# Reading an antibody interface on a bacterial CoA-binding protein

Our target was a CoA-binding protein from bacteria; the sequence below may be only one domain of it.

Target sequence: MQHNNSAPSIATDDELREVLAAARMIAVIGLSDDVDRPSYGVAQYLQRQGYRIIPVNPEISTVLGEPAYPDLLSVPDAVDIVDIFRRSSAVSGHVDEVIEKGAKLIWMQLGVRDDAAADRARRAGIPVITNRCLAVEHNRLVRWRR

The binder was an antibody Fv, with a heavy chain (HC) and a light chain (LC), each numbered sequentially from its first residue.

Starting design, HC then LC: VH: QVQLQQSDAELVKPGASVKISCKASGYTDLFGNIHWVKQKPEQGLEWIGYIQLFFGITKYNEKFKGKATLTADKSSSTAYMQLNSLTSEDSAVYFCKMSGQSYWGQGTTLTVSS VL: DIVMTQSQKFMSTSLGNRVSVTCKASQNVGDRYAWFQQKPGQSPKTLIYSKNTRNSGVPDRFTGSGSGTDFTLTINNVQSEDLAEYFCQQTYNTPSTFGGGTKLEIK

The target's site offered two kinds of surface. One was an acidic loop holding Asp33, Asp34 and Asp36, with the greasy Val35 among them. The other was a mostly hydrophobic region including Tyr45, Cys133, Ala135 and Val136, with the polar Gln44 and the charged Arg48 close to hand.

The structures were computed, and the verdicts on binding come from scoring those predicted interfaces, not from measurement. A variant that outscored the running best replaced it; otherwise its mutations were dropped.

## HC Phe31Val/Tyr50Trp/Gln52Asn

This variant was predicted to bind far more weakly than the starting design, our first running best. In that design, HC Phe31 packed against the target's Cys133, HC Tyr50 lay against Val35, and HC Gln52 hydrogen-bonded to Gln44. The new model placed none of the three replacements dependably, so the contacts could not tell us which mutation hurt.

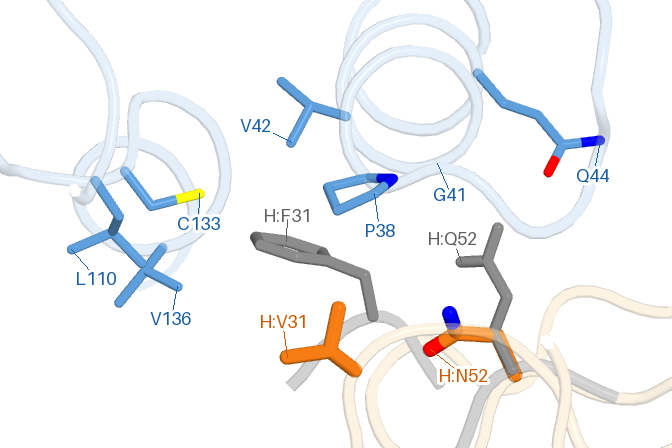
HC Phe31Val and Gln52Asn, laid onto the earlier design's pose, with old side chains in gray, new ones in orange and target residues, including Gln44 and Cys133, in blue. Here and below, any dashes link polar atoms that lie close in one sampled model; a bond that most other predictions lack is treated as absent in the text.

## HC Asn33Gly/LC Arg32Gly

The predicted effect was strongly negative. HC Asn33 had hydrogen-bonded to Asp36 and to the backbone of Val35, while LC Arg32 had formed a salt bridge with Asp33 and packed on Asp34. Glycine has no side chain to do either job, which probably mattered, though the variant's own pose was too uncertain to confirm it.

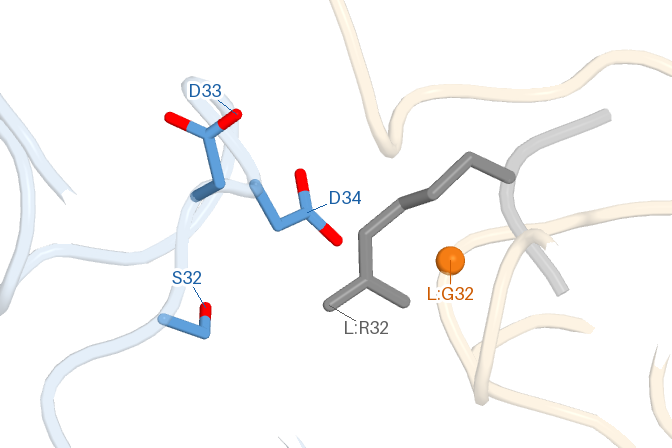
LC Arg32Gly beside the target's Ser32, Asp33 and Asp34.

## HC Asp29Ile/Leu30Tyr/Tyr50Asn

This triple variant scored far below the running best. HC Asp29 had made no steady contact and HC Leu30 had only grazed Val136, so HC Tyr50, packed on Val35, had the most to lose. Asparagine is smaller and more polar than tyrosine, a likely poor swap beside a valine. Still, the model was unreliable here, and the three mutations came as a set.

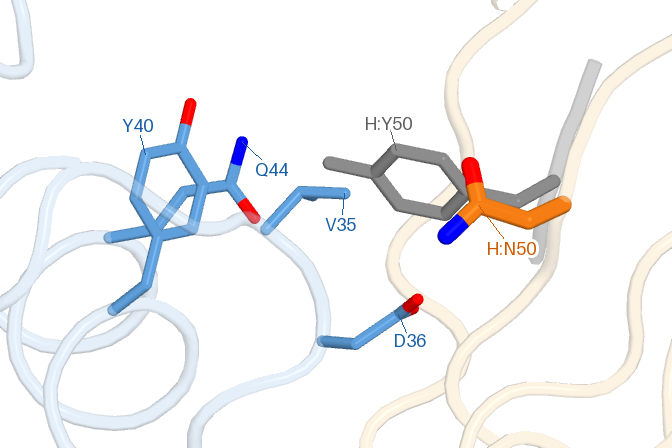
HC Tyr50Asn near the target's Val35, Asp36, Tyr40 and Gln44.

## HC Gln52Leu/Ile57Phe

Here too, the variant was predicted to bind much more weakly. HC Gln52 had bonded to Gln44, and leucine cannot form a side-chain hydrogen bond. HC Ile57 had packed across Gln44, Tyr45 and Arg48. With no trustworthy placement for Leu52 or Phe57, the blame could not be divided. Keep Phe57 in mind as an open question.

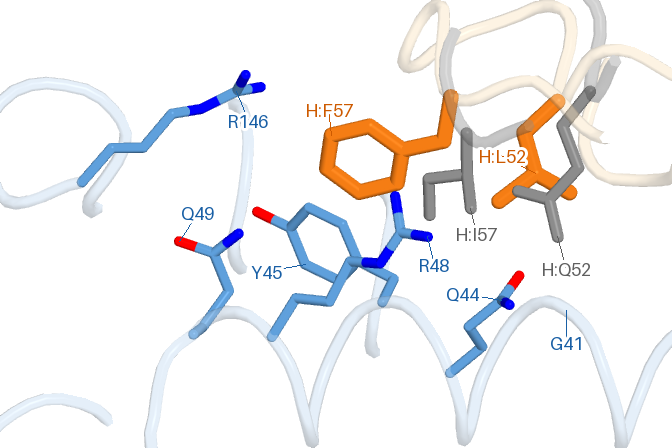
HC Gln52Leu and Ile57Phe near the target's Gln44, Tyr45 and Arg48.

## HC Phe31Ile/Phe55Leu

The score fell far below the running best. Two aromatic residues had been replaced by aliphatic ones: HC Phe31, which had packed on Cys133, and HC Phe55, which had packed on Tyr45 and Ala135. Losing aromatic surface may have weakened the packing, but the new side chains had no settled position in the model.

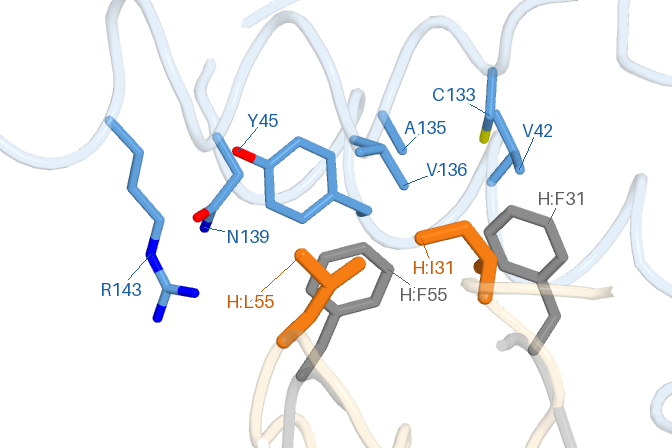
HC Phe31Ile and Phe55Leu near the target's Tyr45, Cys133 and Ala135.

## HC Phe31Trp/Asn33His

This variant was also predicted to bind far more weakly. Position 31 now kept an aromatic ring, but a bulkier one, and HC Asn33, with its bonds to Asp36 and the Val35 backbone, became histidine. Size may have been a problem at either position. The uncertain pose left that as a guess.

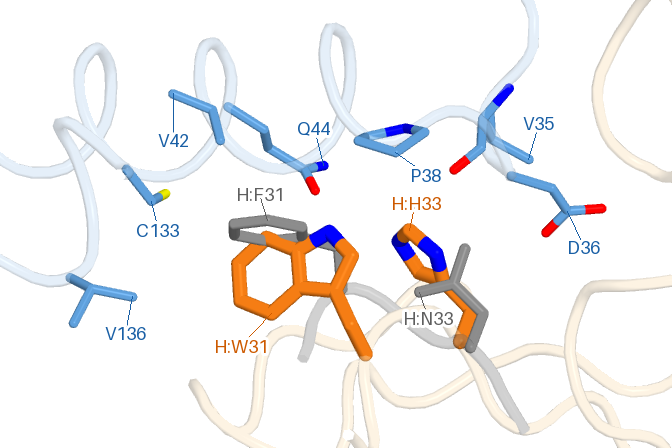
HC Phe31Trp and Asn33His, laid onto the earlier design's pose, near the target's Val35, Asp36 and Cys133.

## HC Tyr50Leu/LC Arg32Tyr

The predicted effect was negative, and large. Leucine kept HC position 50 hydrophobic but gave up the aromatic ring that had packed on Val35. On the light chain, tyrosine lacked the positive charge with which Arg32 had paired with Asp33, a plausible cost beside an acidic loop. Neither replacement was placed with confidence.

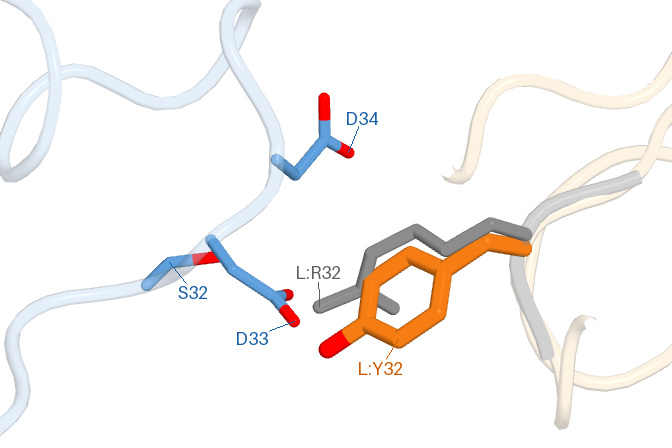
LC Arg32Tyr, laid onto the earlier design's pose, beside the target's Ser32, Asp33 and Asp34.

## HC Phe31Leu/Asn33Glu/Gln52Leu

This one landed far below the running best. Among the three mutations, Asn33Glu stood out: it put a negative charge where asparagine had bonded to the target's Asp36, so repulsion was a reasonable suspicion. Phe31 and Gln52, with their contacts to Cys133 and Gln44, changed at the same time, and no reliable new contacts emerged to separate the effects.

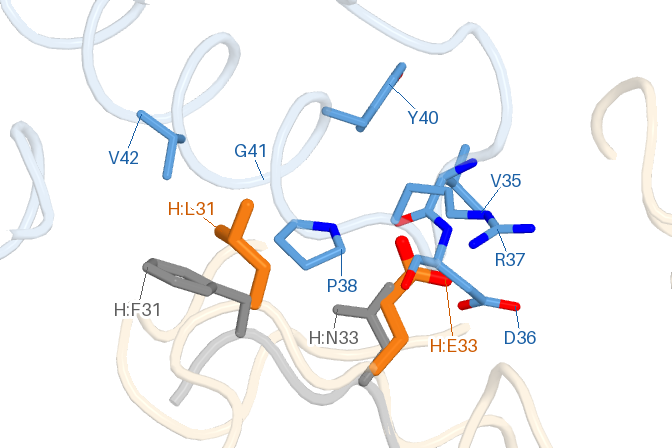
HC Phe31Leu and Asn33Glu, laid onto the earlier design's pose, near the target's Val35, Asp36 and Val42.

## HC Leu30Trp/Asn33Lys

Again the variant was predicted to bind far more weakly. Lysine at HC position 33 might look attractive near Asp36, since the charges are opposite. Yet it replaced an asparagine that had served both Asp36 and the Val35 backbone, and opposite charge evidently did not rescue the pair. HC Leu30, which had just brushed Val136, became a much larger tryptophan. The model could not settle either side chain.

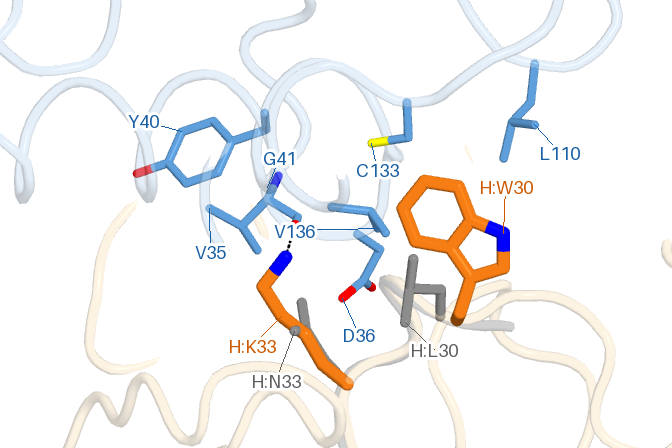
HC Leu30Trp and Asn33Lys near the target's Val35, Asp36 and Val136.

## HC Phe54Tyr/Ile57Phe/LC Ser96Arg

This variant scored above the running best and replaced it, so all three mutations were carried forward. HC Tyr54 packed on Val136, where Phe54 had merely skimmed Asn139. HC Phe57 kept the contacts of Ile57 with Gln44, Tyr45 and Arg48. LC Arg96, replacing a serine without steady contact, formed salt bridges with Asp34 and Asp36, a natural match of charge.

Two earlier puzzles shifted. Phe57 was tolerated in this setting, and HC Gln52 lost its bond to Gln44 without sinking the design.

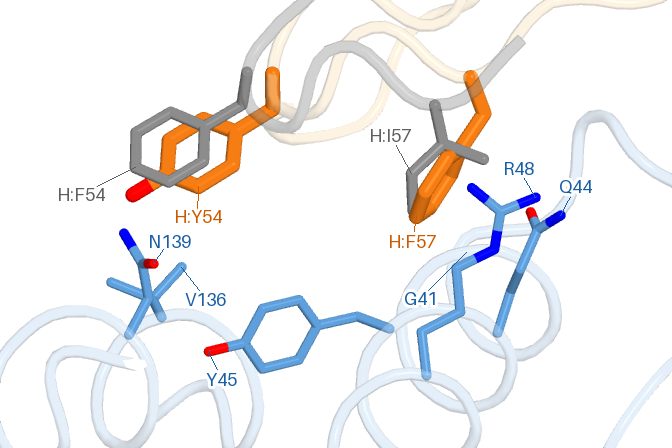
HC Phe54Tyr and Ile57Phe near the target's Tyr45, Arg48, Val136 and Asn139.

## HC Gly100Pro/LC Thr94Leu

The predicted effect was positive, and both mutations joined the running best. LC Thr94 had made no steady contact; Leu94 packed on Val35, a sensible pairing of two hydrophobic side chains. HC Pro100 only grazed Asp36, so its contribution stayed unclear.

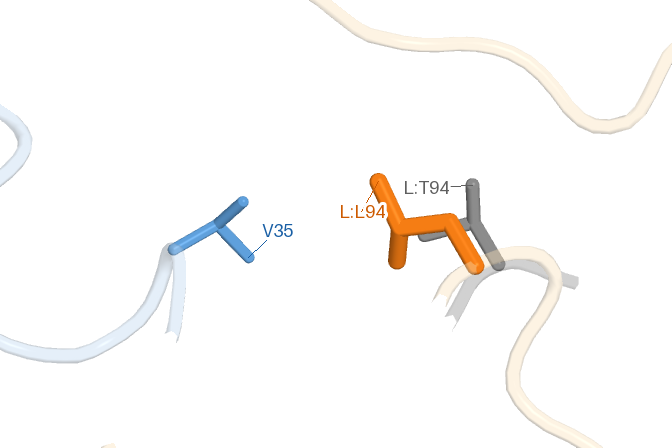
LC Thr94Leu beside the target's Val35.

## HC His35Tyr/Tyr50Ile

This variant was predicted to bind far more weakly. HC His35 had hydrogen-bonded to Asp36, and Tyr35 made no steady contact. HC Ile50 lost the packing on Val35 and just touched Asp36. Around them, HC Asn33 exchanged its bonds to Asp36 and the Val35 backbone for one to the Asp36 backbone. HC Lys59 newly packed on Val35, but that evidently did not compensate.

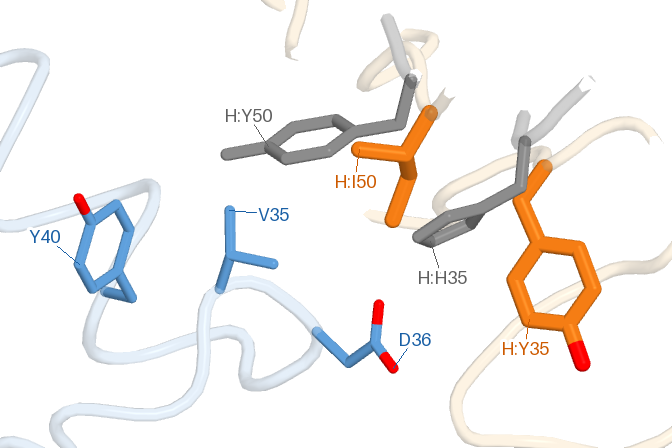
HC His35Tyr and Tyr50Ile near the target's Val35, Asp36 and Tyr40.

## HC Phe55His/LC Leu94Gly

The score dropped far below the running best. HC His55 still packed on Tyr45 and gained a hydrogen bond to the Gly41 backbone, but lost Ala135; HC Phe31 picked up packing on Gly41 and Ala135. LC Gly94, with no side chain, lost the contact with Val35. That lost hydrophobic packing may have outweighed the gains, though the two mutations were never separated.

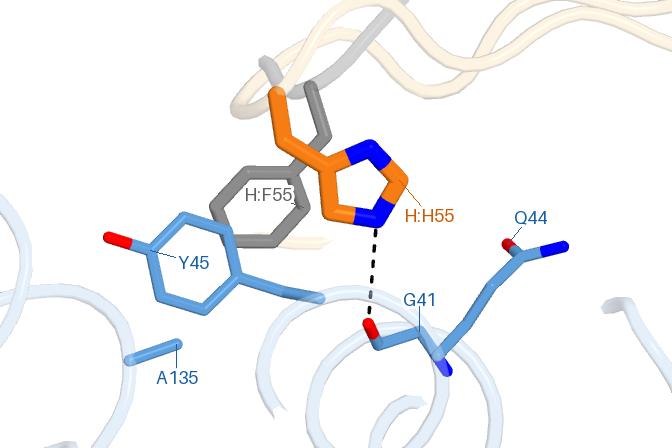
HC Phe55His near the target's Gly41, Tyr45 and Ala135.

## HC Tyr54Glu/LC Arg96Leu

A large negative effect was predicted. HC Glu54 no longer packed on Val136, and LC Leu96 lost the salt bridges to Asp34 and Asp36. Each mutation removed a recently gained contact, and an uncharged leucine cannot replace arginine's ionic pairing.

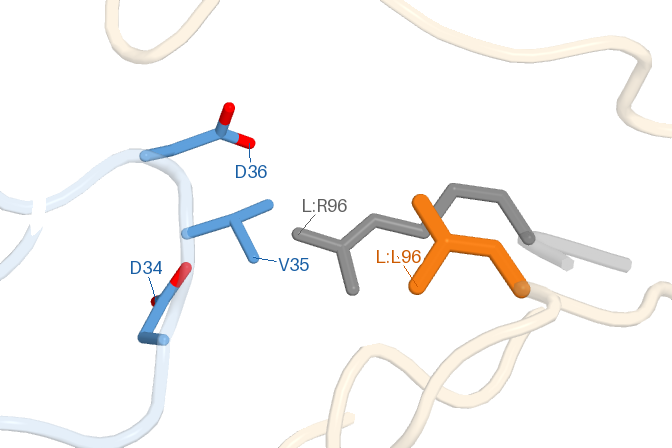
LC Arg96Leu near the target's Asp34, Val35 and Asp36.

## HC Phe57Val/LC Arg96Asn

This variant, too, was predicted to bind far more weakly. HC Val57 held on to Gln44 and Arg48 but lost Tyr45, perhaps because valine is smaller. LC Asn96 was polar but uncharged, and its steady contacts disappeared. LC Arg32 gained packing on Asp34, which was not enough to restore the score.

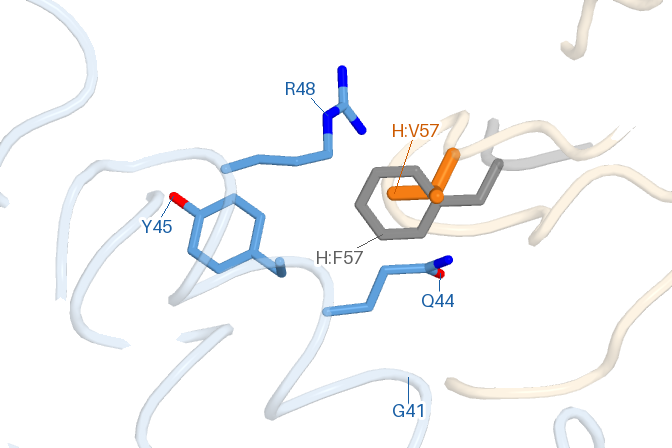
HC Phe57Val near the target's Gln44, Tyr45 and Arg48.

## HC Gly32Val/LC Gly30Arg

The variant was predicted to bind more tightly than the running best, and both mutations were kept. LC Arg30 hydrogen-bonded to the backbone of Glu59, a contact glycine's missing side chain could not make. HC Val32 touched nothing steadily, so the contacts do not explain what it added, if anything.

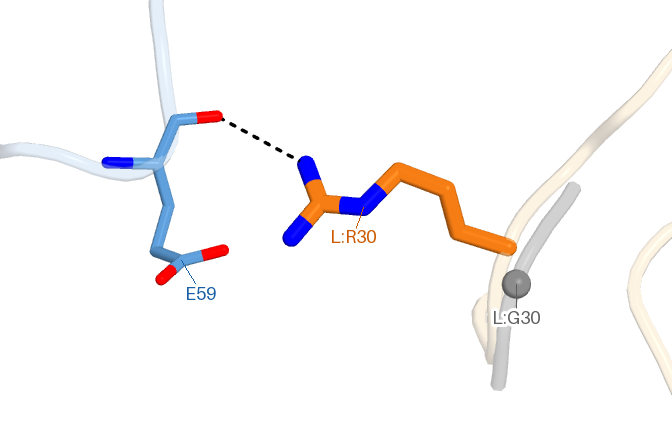
LC Gly30Arg beside the target's Glu59.

## HC Tyr50Gly/Tyr54Trp

This variant scored below the running best, a plain drop rather than a large one. HC Trp54 still packed on Val136. HC Gly50, however, lost the packing on Val35, and HC Asn33 lost its bond to the Val35 backbone. The missing Tyr50 side chain was therefore the likelier culprit, though not a proven one.

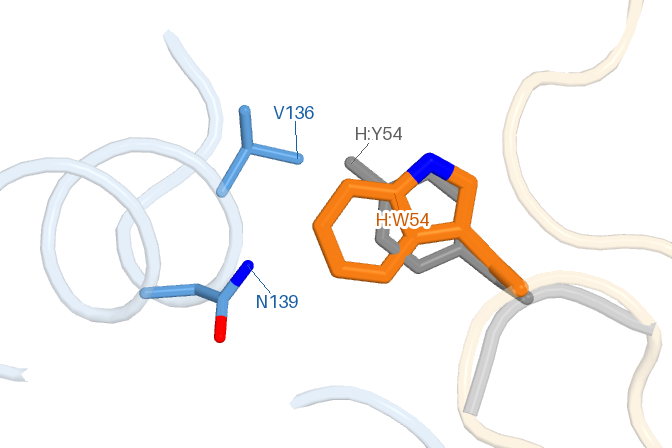
HC Tyr54Trp near the target's Val136 and Asn139.

## The design that remained

The overall best was the variant that brought in HC Gly32Val and LC Gly30Arg, on top of HC Phe54Tyr, Ile57Phe and Gly100Pro and LC Thr94Leu and Ser96Arg. It scored far above the starting design, in prediction only.

Final design, HC then LC: VH: QVQLQQSDAELVKPGASVKISCKASGYTDLFVNIHWVKQKPEQGLEWIGYIQLYFGFTKYNEKFKGKATLTADKSSSTAYMQLNSLTSEDSAVYFCKMSPQSYWGQGTTLTVSS VL: DIVMTQSQKFMSTSLGNRVSVTCKASQNVRDRYAWFQQKPGQSPKTLIYSKNTRNSGVPDRFTGSGSGTDFTLTINNVQSEDLAEYFCQQTYNLPRTFGGGTKLEIK

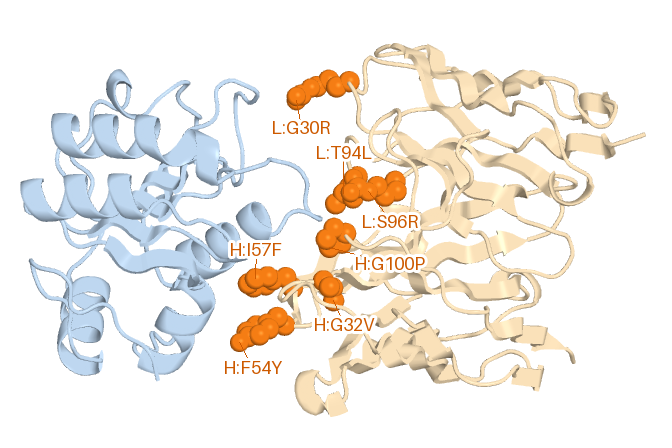
The whole final complex, with the target in pale blue, the binder in pale orange and the side chains that differ from the start as orange spheres.

## What this target wants from a binder

Facing the acidic loop, the predictions favored positive charge on the light chain: Arg32 for Asp33, and Arg96 for Asp34 and Asp36. Every variant that removed either arginine scored far lower, always with a partner mutation. Arg30 added a bond to the Glu59 backbone.

Around Val35, they favored HC Tyr50 and LC Leu94. None of the replacements tried at Tyr50, large or small, appeared in a winning variant. HC Asn33 and His35 were best left to their hydrogen bonds; at position 33, neither negative nor positive charge helped.

On the hydrophobic side, they favored aromatic residues at HC positions 31, 54, 55 and 57, though Trp31 came with a large loss and Phe57 had mixed results in different company. HC Leu30, which packed on Leu110, Cys133 and Val136 in the final model, was also best kept.

HC Gln52 remains uncertain: variants changing it did badly, yet its bond proved dispensable. Mutations always came in groups, so these are leads for single-mutation tests. What to avoid, on this evidence, is trading away the arginines' charge, the packing on Val35 or the aromatic surface.